A binder for this site on the ribosome-recycling factor of a Parcubacteria group bacterium faces a helical surface crowded with charge, largely basic at one end and acidic at the other. Charged side chains are comfortable in water, so pairing them across an interface must repay the cost of stripping that water away.

The target sequence is: MSVIDDHSAEFQQAVDHLKKELSSIRTGRAHTALVEGLQVEAYGTAQELKNLASITVSDPRTLRIEPWDASIVSAIEKAIQESDIGINPAVDGKVIRLAMPQMTEETRKELIKSIGRKVEEARIAVRNVRDQVKKEIERMEKAKELTEDDRFELVESLDKRVADVNKTIETLGKEKEQQVSTV

The starting design, a 71-residue minibinder, is: MTPKEIKKYNRAIKSIIPEVEDAEEDAQSAFNYLKYRKDSESPEAQAEMAELEAEIAVYEARIAELEAMLQ

All structures and binding outcomes here are computed predictions, and none comes from an experiment.

The binder lays its first helix and the following loop along the site. Residues numbered above 100 below belong to the target, and the rest to the binder. Each variant is made from the best design so far, the incumbent, and its mutations are carried forward only if it takes the incumbent's place.

The first variant changes arginine 11 to glutamate and glutamate 25 to aspartate. Arg11 lies against Phe152 and forms a salt bridge with Asp149, while Glu25 pairs with Arg123 and rests on Arg127. Carrying both mutations, the design is probably a far weaker binder than the incumbent. The model cannot place it reliably, but an acid facing Asp149 plausibly turns attraction into repulsion.

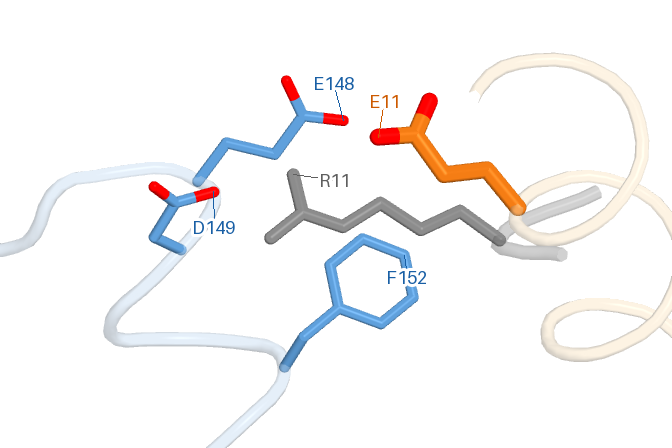
Arginine 11 to glutamate is overlaid on the incumbent's pose, with the old side chain gray, the new one orange, and target residues Glu148, Asp149 and Phe152 blue. Only one of the repeated predictions is pictured each time, with dashes for its possible hydrogen bonds; the discussion ignores those that don't recur across predictions.

Next come arginine 11 to asparagine and lysine 14 to histidine, replacing the partners of Asp149 and Glu156. The predicted verdict is a severely impaired binder. Its placement is uncertain, and shorter, mostly neutral side chains would presumably forfeit both salt bridges.

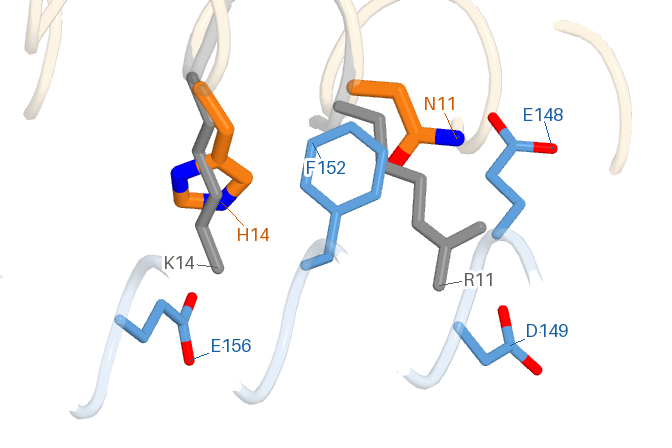
Arginine 11 to asparagine and lysine 14 to histidine are overlaid on the incumbent's pose near Asp149, Phe152 and Glu156.

Lysine 14 to arginine and aspartate 26 to tyrosine alter the residues that pair with Glu156 and Arg127. From what the model says, they likely diminish binding greatly. No dependable structure shows whether the lost acid, the added ring or the reshaped positive group is responsible.

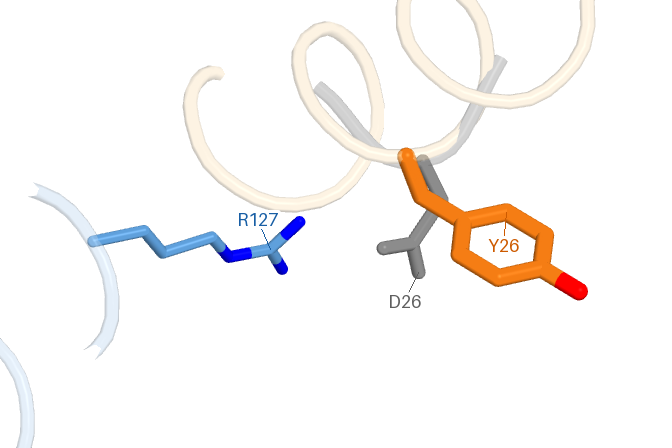
Aspartate 26 to tyrosine is overlaid on the incumbent's pose beside Arg127.

Arginine 11 to valine and aspartate 22 to glutamine replace the salt-bridge partners of Asp149 and Arg130. Against the target, they are predicted to make a much worse binder. The geometry is unresolved, though giving up charge pairs in both the acidic and basic regions could explain the result.

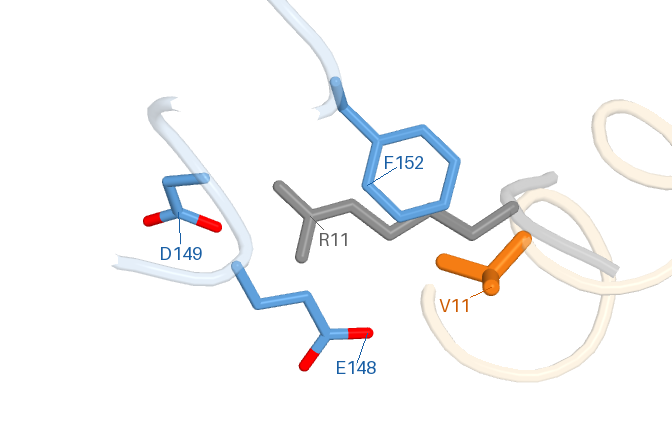
Arginine 11 to valine is overlaid on the incumbent's pose near Asp149 and Phe152.

Arginine 11 to tryptophan, facing Asp149 and Phe152, comes with lysine 38 to glutamine, at a loop position that grazes Lys113. With these mutations, the design probably binds more weakly than the incumbent. The model gives no trustworthy arrangement. A ring might suit Phe152, but it cannot supply a charge for Asp149.

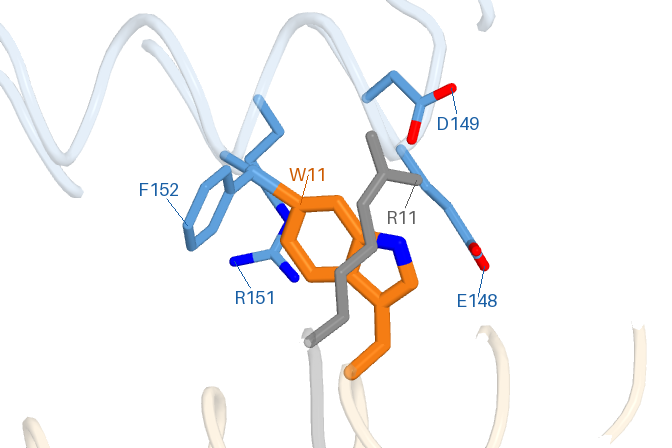
Arginine 11 to tryptophan is shown with Glu148, Asp149, Arg151 and Phe152.

Tyrosine 36 to glutamine and serine 40 to glutamate act at the basic end. Tyr36 covers Gly116 and Arg117, with a backbone hydrogen bond to the latter, and Ser40 hydrogen-bonds to Lys113. The computed verdict is a badly impaired binder. Its contacts are uncertain, but glycine leaves room on a helix for a flat ring, which glutamine may fill poorly.

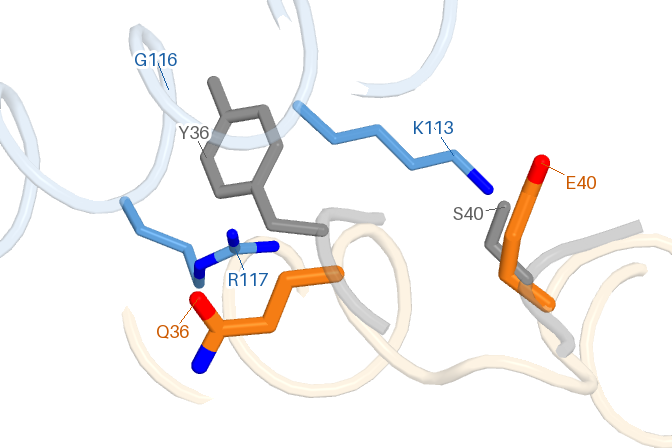
Tyrosine 36 to glutamine and serine 40 to glutamate are overlaid on the incumbent's pose near Lys113, Gly116 and Arg117.

Glutamate 25 to isoleucine replaces the partner of Arg123, and asparagine 32 to valine replaces a hydrogen-bond partner of Glu120. According to the model, binding likely falls sharply. No clear pose emerges. Both new side chains lack polar groups and branch close to the backbone, which may also strain the helix.

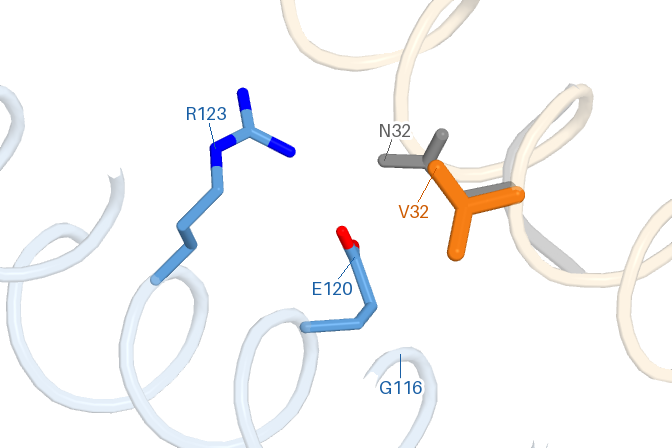
Asparagine 32 to valine is overlaid on the incumbent's pose near Gly116, Glu120 and Arg123.

Arginine 11 to valine and glutamate 25 to aspartate now appear together, at the salt bridges to Asp149 and Arg123. The combination is expected to make a worse binder, and it has no settled placement. The drop is milder than when Asp25 accompanies Glu11, consistent with an extra penalty for negative charge near Asp149.

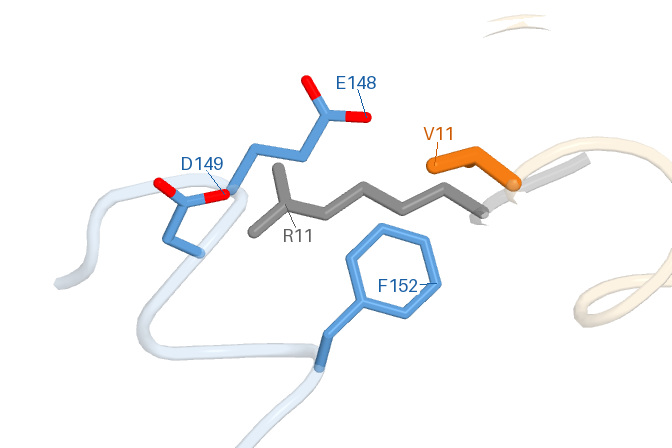
Arginine 11 to valine is shown with Glu148, Asp149 and Phe152.

Lysine 7 to histidine changes another partner of Asp149, alongside asparagine 32 to valine opposite Glu120. So altered, the design is probably a weaker binder than the incumbent. Lost polar contacts are a reasonable guess, although the modelled complex is too uncertain to confirm it.

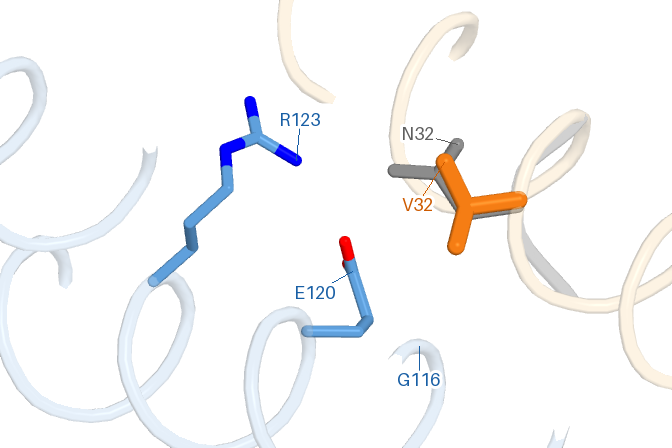
Asparagine 32 to valine is superimposed on the incumbent's pose beside Gly116, Glu120 and Arg123.

Arginine 11 to glutamine and glutamate 25 to tryptophan again replace the residues paired with Asp149 and Arg123. The predicted verdict is a greatly improved binder, which becomes the incumbent. Gln11 retains only the contact with Phe152, while Trp25 spreads over Arg123, Ile124 and Arg127. Asp22 takes over from Asp26 in pairing with Arg127, and Tyr36 gains contact with Lys113. Ile124 and the arginines' hydrocarbon stems plausibly form a shelf for a broad ring, though the two mutations are not tested separately.

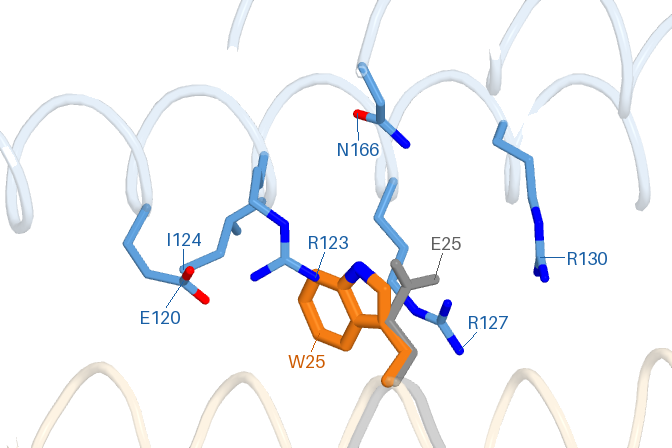
Glutamate 25 to tryptophan is shown among target residues including Arg123, Ile124 and Arg127.

Lysine 8 to histidine changes a residue that just brushes Glu148, and tryptophan 25 to lysine changes the one on that shelf. The model suggests that binding likely diminishes greatly. It offers no reliable pose, but lysine would be expected to cover less surface and bring positive charge between two arginines.

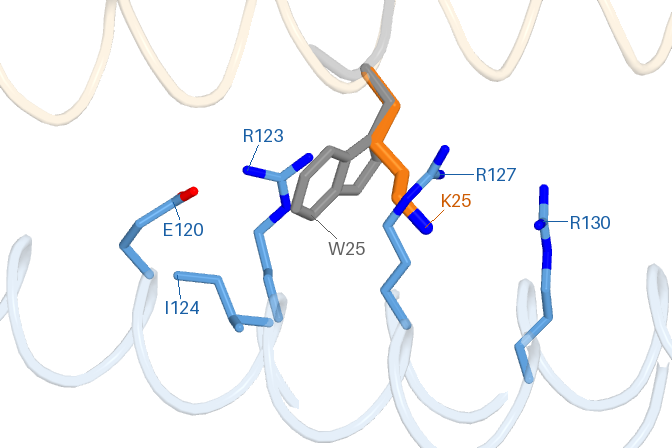
Tryptophan 25 to lysine is overlaid on the incumbent's pose near Arg123, Ile124 and Arg127.

Tryptophan 25 to phenylalanine, on the same shelf, is paired with tyrosine 33 to lysine, whose original ring leans on Ile124. Against the target, these make for a better predicted binder, and both are carried forward. Phe25 touches the same residues as tryptophan, Lys33 scarcely reaches Ile124, and Asp26 pairs with Arg127 again. A smaller ring seems sufficient, but the contacts do not clearly explain the gain.

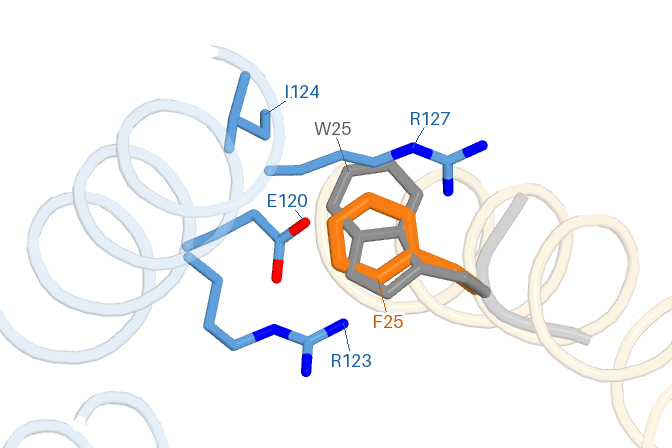
Tryptophan 25 to phenylalanine is shown with Glu120, Arg123, Ile124 and Arg127.

Phenylalanine 25 to glutamate replaces the ring over Arg123, Ile124 and Arg127, while lysine 35 to aspartate changes a marginal neighbour of Lys113. Carrying these acids, the design probably binds far more weakly than the incumbent. Its position is unresolved, but the result fits the idea that covering the shelf matters more than matching its charge.

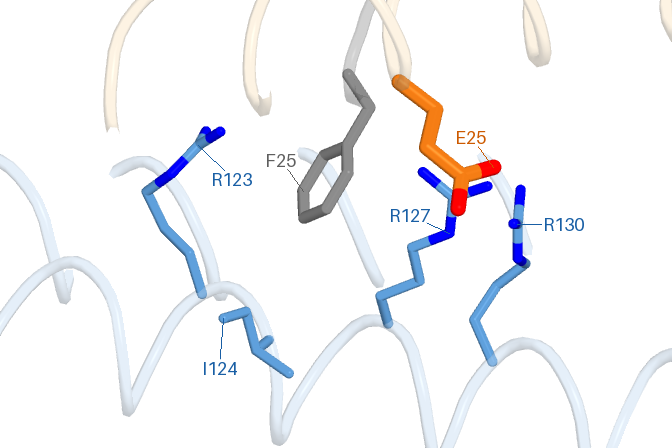
Phenylalanine 25 to glutamate is overlaid on the incumbent's pose near Arg123, Ile124 and Arg127.

Lysine 33 to leucine and serine 40 to aspartate alter a faint contact with Ile124 and a hydrogen bond to Lys113. The computed verdict is an impaired binder. Leu33 settles against Glu120 and Asp40 forms a salt bridge with Lys113, yet Phe25 loses touch with Ile124. The new contacts may not repay that disturbed packing.

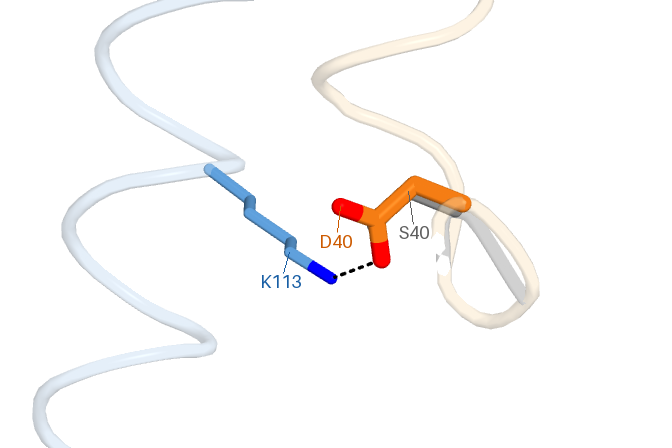
Serine 40 to aspartate is shown beside Lys113.

Lysine 8 to arginine and glutamate 21 to glycine change a residue that skims Glu148 and one with no consistent target partner in the incumbent. From what the model says, they likely have little effect on binding, so the incumbent stays. Neither new residue holds a lasting contact, which suggests that both positions are peripheral.

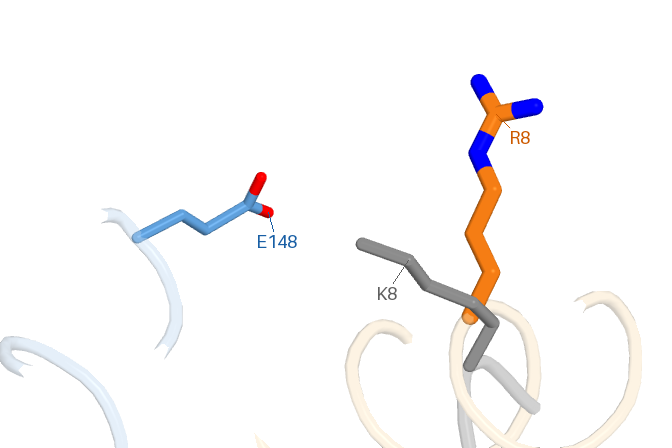
Lysine 8 to arginine is shown beside Glu148.

Glutamine 11 to arginine and phenylalanine 25 to tryptophan change the residues resting on Phe152 and on the shelf. Together they are predicted to make a better binder, the new incumbent. Arg11 touches Phe152 and restores the salt bridge to Asp149, while Trp25 covers Arg123, Ile124 and Arg127. Asp22 gains a bridge to Lys134 as Asp26 loses its own to Arg127. The benefit may come from having the Asp149 pairing and a ring on the shelf at once.

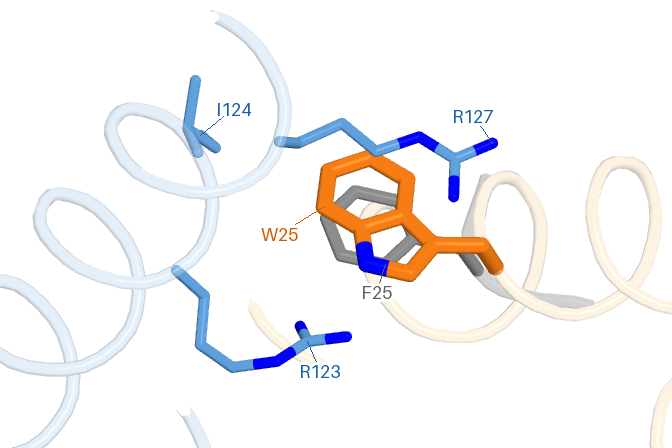
Phenylalanine 25 to tryptophan is shown with Arg123, Ile124 and Arg127.

Arginine 11 to phenylalanine and tryptophan 25 to tyrosine revisit those contacts with Asp149, Phe152 and the shelf. With this pair, the design is probably a far weaker binder than the incumbent. Phe11 lies against Glu148 instead, and Tyr25 holds only Arg127. Asp26 regains Arg127, but Tyr36 loses Lys113. The missing charge and reduced coverage could both contribute, so an aromatic residue at position 25 is no guarantee.

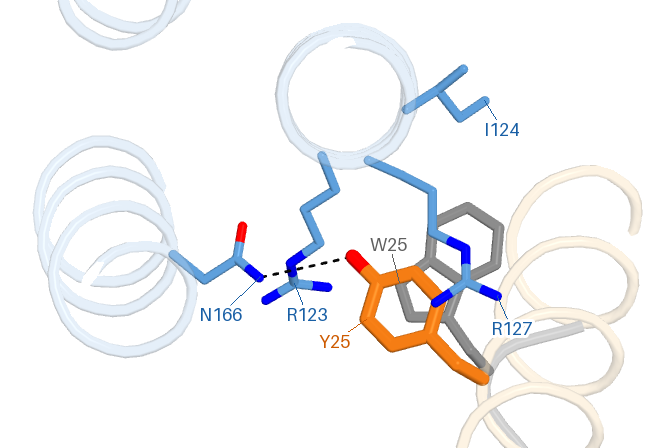
Tryptophan 25 to tyrosine is shown with Arg123, Ile124, Arg127 and Asn166.

The best design overall differs from the start by glutamate 25 to tryptophan and tyrosine 33 to lysine. It is predicted to bind far better, with a confidently modelled interface.

Its sequence is: MTPKEIKKYNRAIKSIIPEVEDAEWDAQSAFNKLKYRKDSESPEAQAEMAELEAEIAVYEARIAELEAMLQ

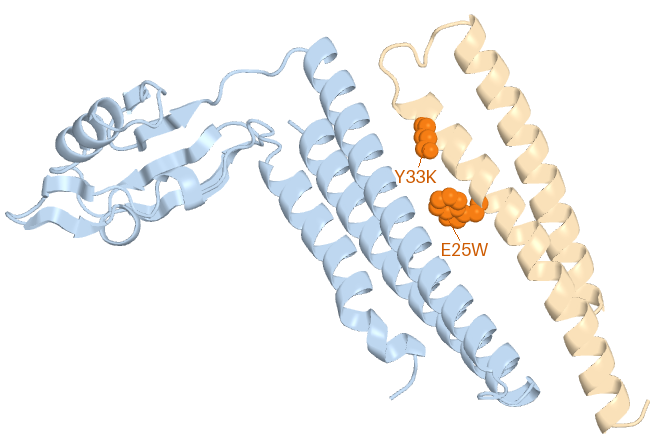
The final complex shows the target in pale blue and the binder in pale orange, with the changed side chains, Trp25 and Lys33, as orange spheres.

For this target, the predictions favor a helix with an aromatic centre flanked by complementary charges. Binder position 25 does best with tryptophan or phenylalanine lying across Arg123, Ile124 and Arg127. Positive side chains at 7, 11 and 14 meet Asp149 and Glu156, although glutamine at 11 is workable alongside either ring. Asp22 serves Arg127, Arg130 and Lys134, and the small polar Ser29 and Asn32 hydrogen-bond to Glu120. Tyr36 covers Lys113, Gly116 and Arg117, while the following loop hydrogen-bonds to Lys113.

The predictions disfavor an acid at 11, a charged residue at 25, and changes that give up the flanking polar contacts or draw the central ring off Ile124. Variants with isoleucine or tyrosine at 25 also rank poorly. Because the mutations all come in pairs, each of these single-position preferences remains an inference.